# Shaping a minibinder against pseudoazurin

The target is pseudoazurin from Alphaproteobacteria: MLKRTFITLAAAGLALAMAGEAAAAEHRVQMLNRGDGGTMVFSPAVVRARPGDTIRYVPTDPGHNAETIAGMLPAGVQVTRGAMGREYVLRVTQPGVYGVKCAPHYSMGMVGLVIVGDGSANRAAAQTVAGRAPNLARRRFTEYFAR

The starting design is a 73-residue helical minibinder: DARELARQLERGPYGREFRRFLRDARRMARIPGDEFDLEKLLEYFDSPEQFLEYMESFEEAYLEYRRRNPEEF

The site on the target combines a largely nonpolar patch (M40, M84, P104, H105 and M108), charged residues such as R34 and E67, and a mostly helical stretch from P134 to R139. All structures and outcomes here are computed, not measured. Each mutant changes two binder residues in the running best and is compared with it.

## The patch around P104 and M108

First comes L41→I/Y44→K, and the predicted verdict is a large loss. In the starting design, both helix 3 residues rest on the target's P104. Y44 also lies against N65, M84 and A103 and hydrogen-bonds to E67. Lysine could pair with E67 but lacks a broad ring, while isoleucine branches closer to the backbone than leucine. The mutant has no reliable pose, so these explanations remain inferences.

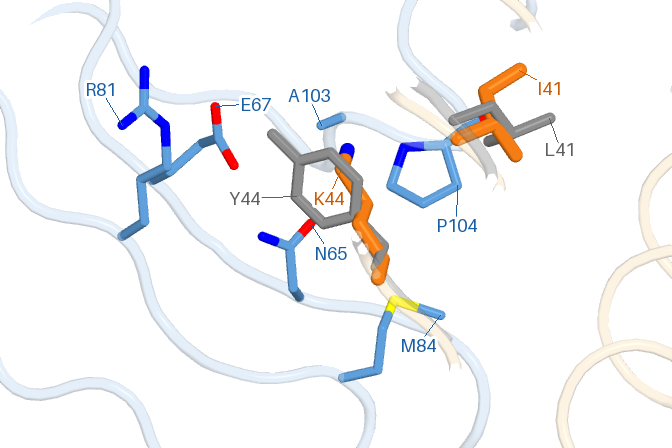
L41→I/Y44→K laid onto the starting pose near target E67, M84 and P104, with old side chains gray, new ones orange and target residues blue. These views use one predicted model apiece and draw its polar contacts as dashes; some don't hold up in repeat predictions, and the text doesn't count them.

The Y54→K/A61→Y variant is predicted to lose much of its affinity, and it finds no convincing placement. On helix 4, Y54 normally covers the target's P104 and H105 and hydrogen-bonds to the P104 backbone, while little A61 sits against M40 and M108. The pair may remove a ring where one fits and add one where space is short.

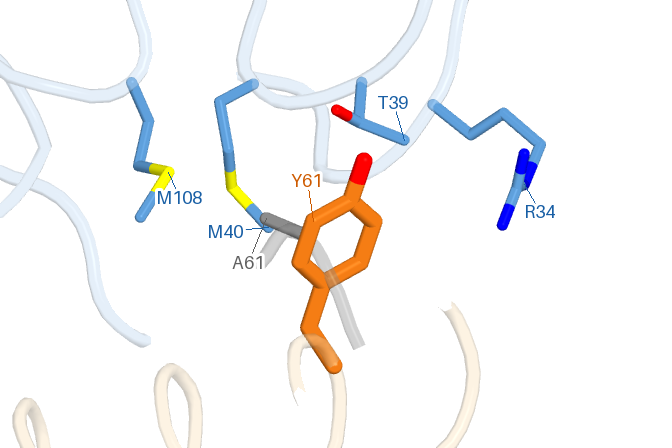
A61→Y laid onto the starting pose, with target R34, T39, M40 and M108.

With M28→F/L41→Y, the binder is expected to associate less readily than the running best. F28 keeps methionine's contact with the target's M108 and adds S107, and Y41 still meets P104, but the binder's Y62 comes off M108. The rigid rings may fit less comfortably, though the contacts offer no clear explanation.

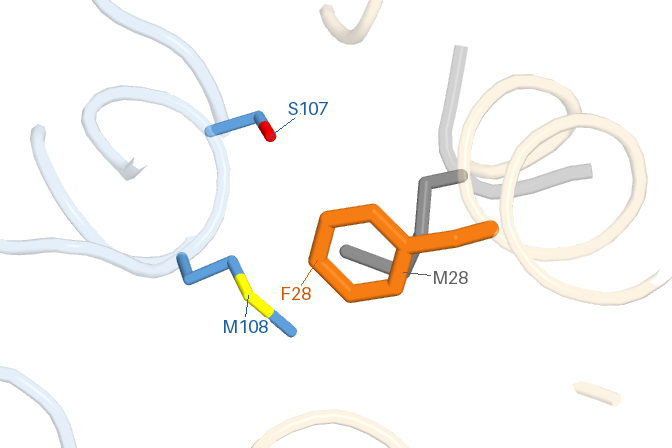
M28→F beside target S107 and M108.

For I31→T/L41→Y, the computed verdict is a large loss, with no dependable pose. I31 normally leans on the target's N135, and threonine offers less nonpolar surface. Since the previous mutant stays docked with Y41, suspicion falls on T31 or the combination.

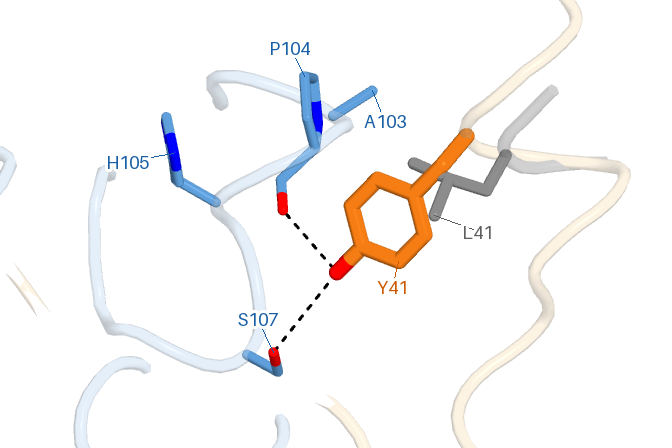
L41→Y with target A103, P104, H105 and S107.

The F45→V/Y54→L variant is expected to give up a great deal of affinity, and its position on the target is uncertain. F45 ordinarily spans the target's M84 and P104, and Y54 covers P104 and H105. Both replacements are hydrophobic but smaller, and leucine cannot make tyrosine's hydrogen bond. Greasiness alone does not seem sufficient here.

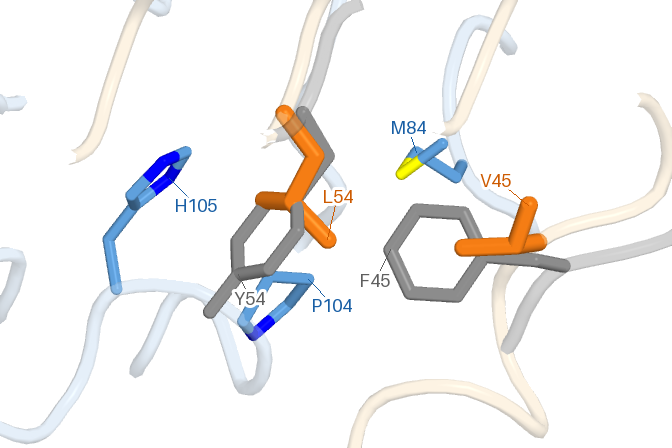
F45→V/Y54→L laid onto the starting pose, with target M84, P104 and H105.

## The charged rim and the binder's loops

With E64→H/N69→L, modelled association is weaker than for the running best. H64 still touches the target's T39 but lacks glutamate's salt bridge to R34. L69 lies against R139, where asparagine makes a hydrogen bond. Trading polar interactions with arginines for simple contact plausibly explains the cost.

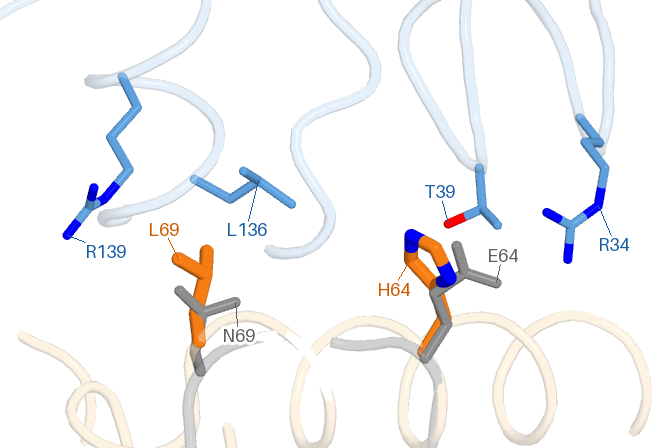
E64→H/N69→L with target R34, T39, L136 and R139.

Next is E60→W/R68→Y, and the prediction is a large loss. Tryptophan spreads over the target's N33, R34, T39 and M40 but gives up E60's salt bridge to R34, and the binder's Y44 slips off P104. Position 68 has no lasting target contact with either side chain. That points toward position 60, where charge may matter more than coverage.

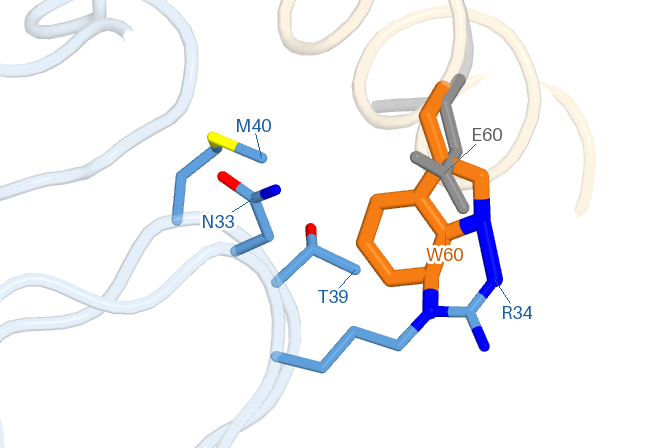
E60→W with target N33, R34, T39 and M40.

The G33→M/E72→W variant is predicted to bind far more weakly, and no trustworthy pose emerges. G33 only grazes the target around P134, while E72 hydrogen-bonds to N135 and pairs with R139. Tryptophan removes that charge, and methionine may strain a loop that relies on glycine's flexibility.

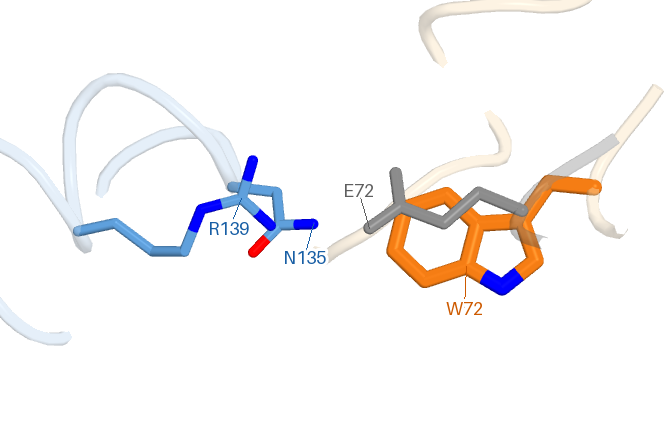
E72→W laid onto the starting pose, with target N135 and R139.

With D34→Q/F45→L, the binder is expected to associate much less readily. D34 sits against the target's S107 and P134, whereas the longer glutamine only skims them. L45 keeps M84 but not P104. The binder's I31 also leaves N135 and its Y44 leaves N65, suggesting a looser fit on both sides of the site.

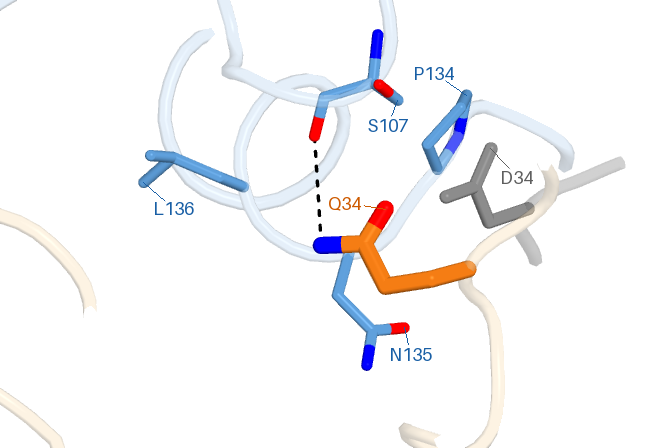
D34→Q with target S107, P134, N135 and L136.

## Helix 4 and the end of helix 2

For D34→A/A61→G, the predicted verdict is a gain, and this mutant becomes the running best. A34 keeps the contact with the target's P134, while G61 only brushes M40 and M108. Elsewhere on helix 4, Q50 now hydrogen-bonds to the target's M84 backbone and E53 meets P62. Some contacts go, including M28 with M108, I31 with N135 and Y44 with P104. Smaller side chains may let the binder settle differently, though neither change can be credited alone.

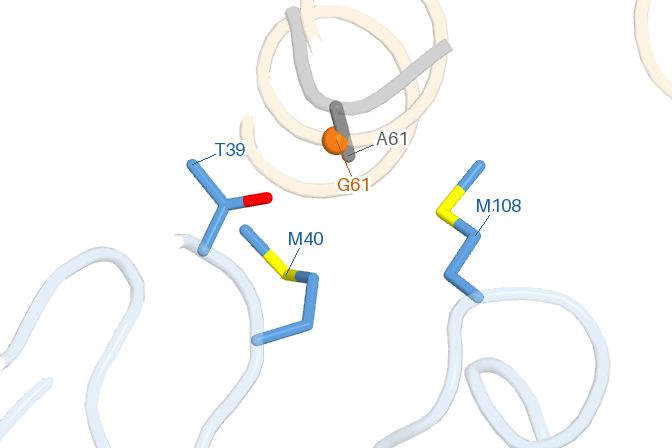
A61→G with target T39, M40 and M108.

The Y62→V/E64→P variant is computed to lose affinity heavily. Position 62 hardly reaches the target's M108 either way, but P64 abandons glutamate's contact with T39. Farther along, the binder's Y65 and N69 lose their hydrogen bonds to N135 and R139. Proline lacks the backbone NH a helix needs, so distortion of helix 4 is a likely cause.

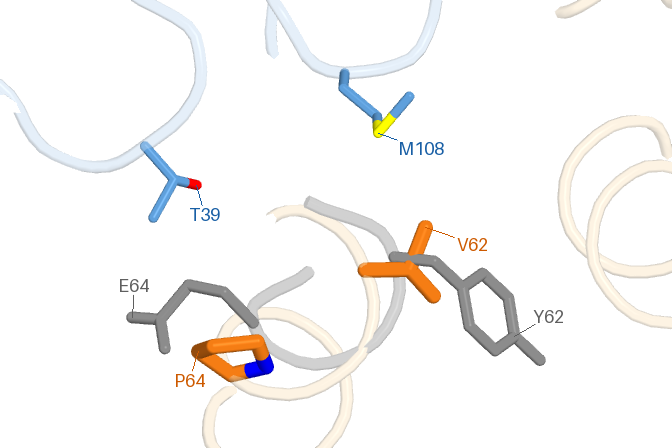
Y62→V/E64→P with target T39 and M108.

With P32→Q/E53→Q, modelled association is stronger, and both changes join the running best. P32, at the end of helix 2, barely reaches the target. Q32 makes a backbone-to-backbone hydrogen bond with N135 and also bonds to the L136 backbone. The binder's I31 adds a backbone hydrogen bond to N135, and Y44 and F45 regain P104, although the Y65 bond to N135 and the N69 bond to R139 are absent. Q53 rests on P62 just as glutamate does. Replacing proline frees a backbone NH, making position 32 the likelier contributor, though it is not tested alone.

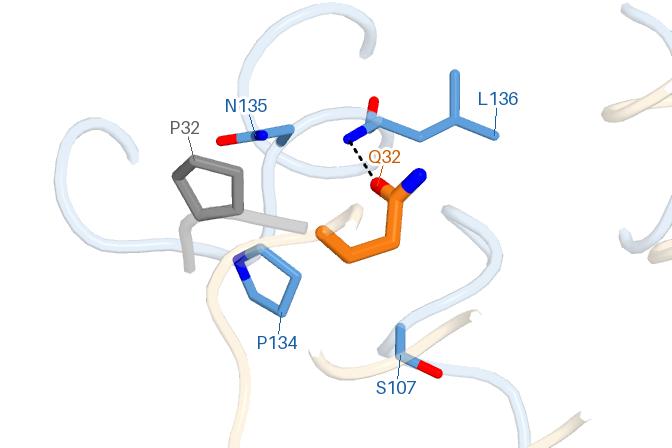
P32→Q with target S107, P134, N135 and L136, the earlier binder laid onto the mutant's pose.

## The face over M84, H105 and L136

For L41→W/F45→N, the computed verdict is a large loss, and the binder has no settled pose. In the running best, both residues touch the target's P104, and F45 also covers M84. Tryptophan may crowd leucine's spot, while small, polar asparagine is probably a poor cover for methionine and proline.

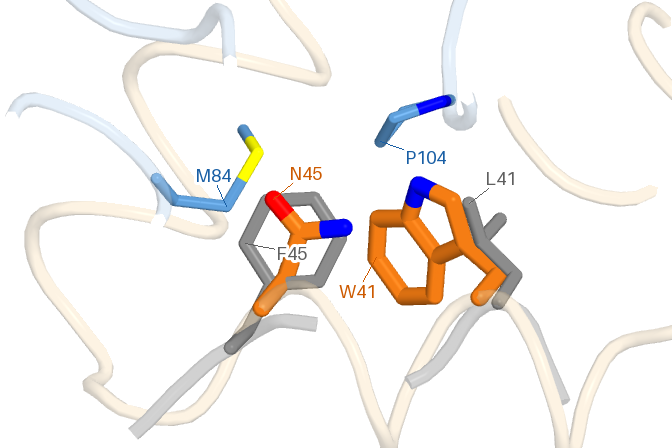
L41→W/F45→N laid onto the running best's pose, with target M84 and P104.

The S57→V/F58→M variant is predicted to lose much of its affinity. S57 touches the target's M40 and hydrogen-bonds to H105. Valine keeps M40 and adds N33 but has no hydroxyl for that bond. M58 meets M108 as phenylalanine does, and the binder's E64 leaves T39. The missing hydrogen bond is the most evident suspect, though the lost ring may matter too.

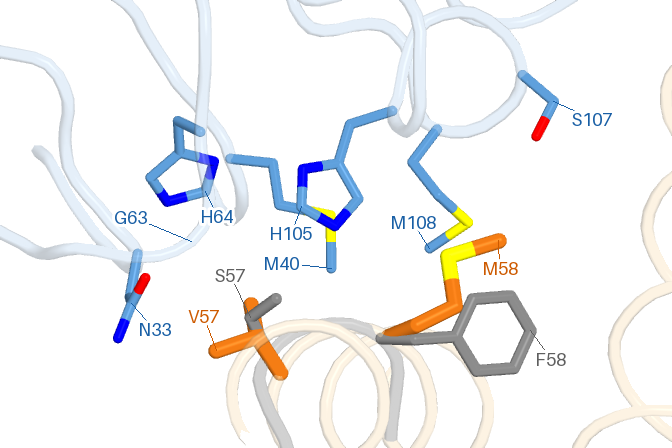
S57→V/F58→M with target N33, M40, H105 and M108.

With F45→H/Q50→M, the binder is expected to associate about as readily as the running best, which stays unchanged. H45 holds the target's M84 but not P104, and M50 only grazes M84, without glutamine's hydrogen bond to its backbone. Those two contacts look dispensable here. Histidine may pass where valine, leucine and asparagine do not because it keeps a flat ring, but each comes with a different second change.

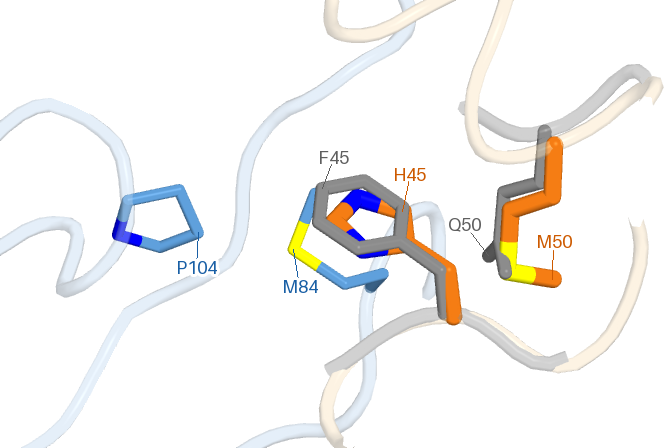
F45→H/Q50→M with target M84 and P104.

For L41→N/Y65→V, the prediction is a large loss. N41 makes only glancing contact with the target's P104. Y65 in the running best lies on L136 and hydrogen-bonds to R139, whereas valine scarcely reaches L136 and cannot make the bond. Two separate parts of the interface thin out together, so either could be responsible.

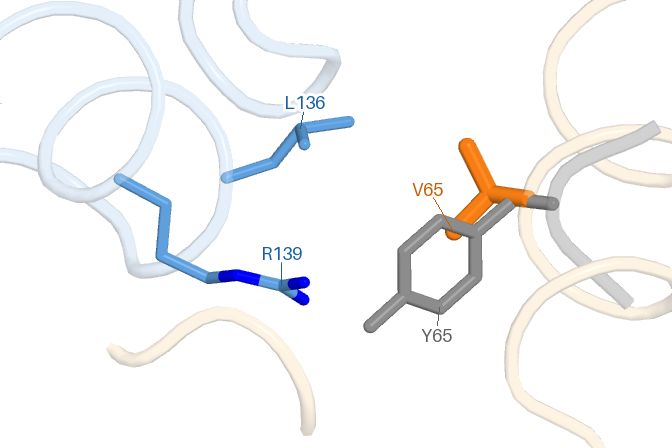
Y65→V with target L136 and R139.

The Y54→T/S57→L variant is expected to bind far more weakly and yields no credible pose. Both original residues engage the target's H105, Y54 with its ring and S57 through a hydrogen bond. Threonine is probably too short to reach the P104 backbone as tyrosine does, and leucine puts nonpolar bulk in the place of a small hydroxyl.

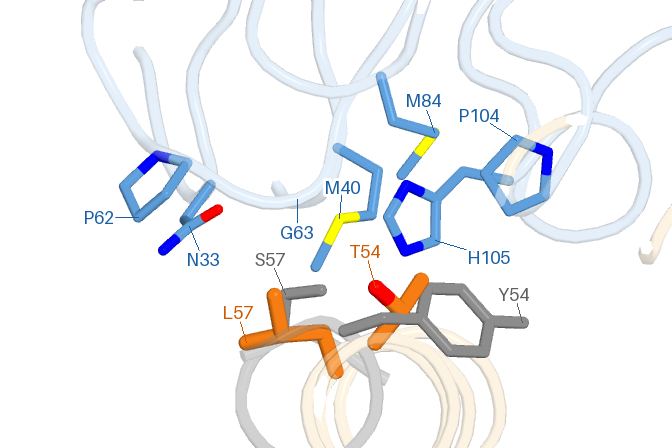
Y54→T/S57→L laid onto the running best's pose, with target M40, P62, P104 and H105.

## What pseudoazurin asks of a binder

The best design overall carries P32→Q/D34→A/E53→Q/A61→G. It is predicted to bind far better than the start, with a confidently modelled interface.

Its sequence is: DARELARQLERGPYGREFRRFLRDARRMARIQGAEFDLEKLLEYFDSPEQFLQYMESFEEGYLEYRRRNPEEF

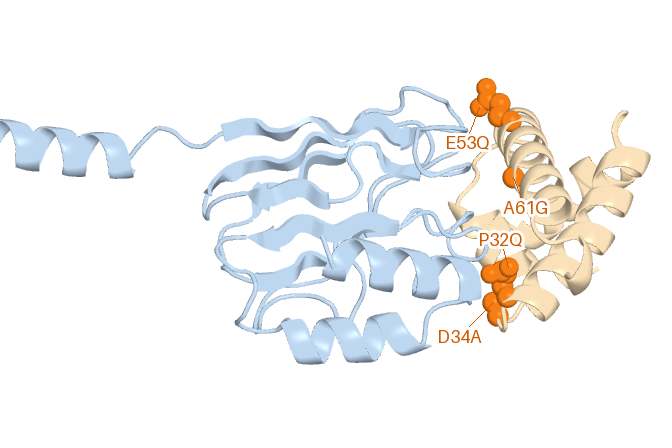
The whole final complex, with the target pale blue, the binder pale orange and side chains that differ from the start as orange spheres.

Because changes come in pairs, preferences at single positions are inferences. At the center, the predictions favor keeping the binder's L41, Y44 and Y54 around the target's P104, with the two tyrosines supplying both rings and hydrogen bonds. They also favor a flat ring at 45 against M84, a small hydroxyl at 57 for H105, and keeping F58 on M108.

Toward the edges, they favor an acid at 60 for the target's R34 and a tyrosine at 65 for L136 and R139. Glutamine at 32 suits the backbone of N135 and L136, and small residues do well at 34 and 61. Position 50 appears more forgiving.

The things to avoid are proline within helix 4, extra bulk at 41, 57 or 61, nonaromatic replacements for the central rings, and hydrophobic residues in place of the acids facing the target's arginines. In these models, a well-placed polar group tends to do more than a larger side chain that merely touches more of the target.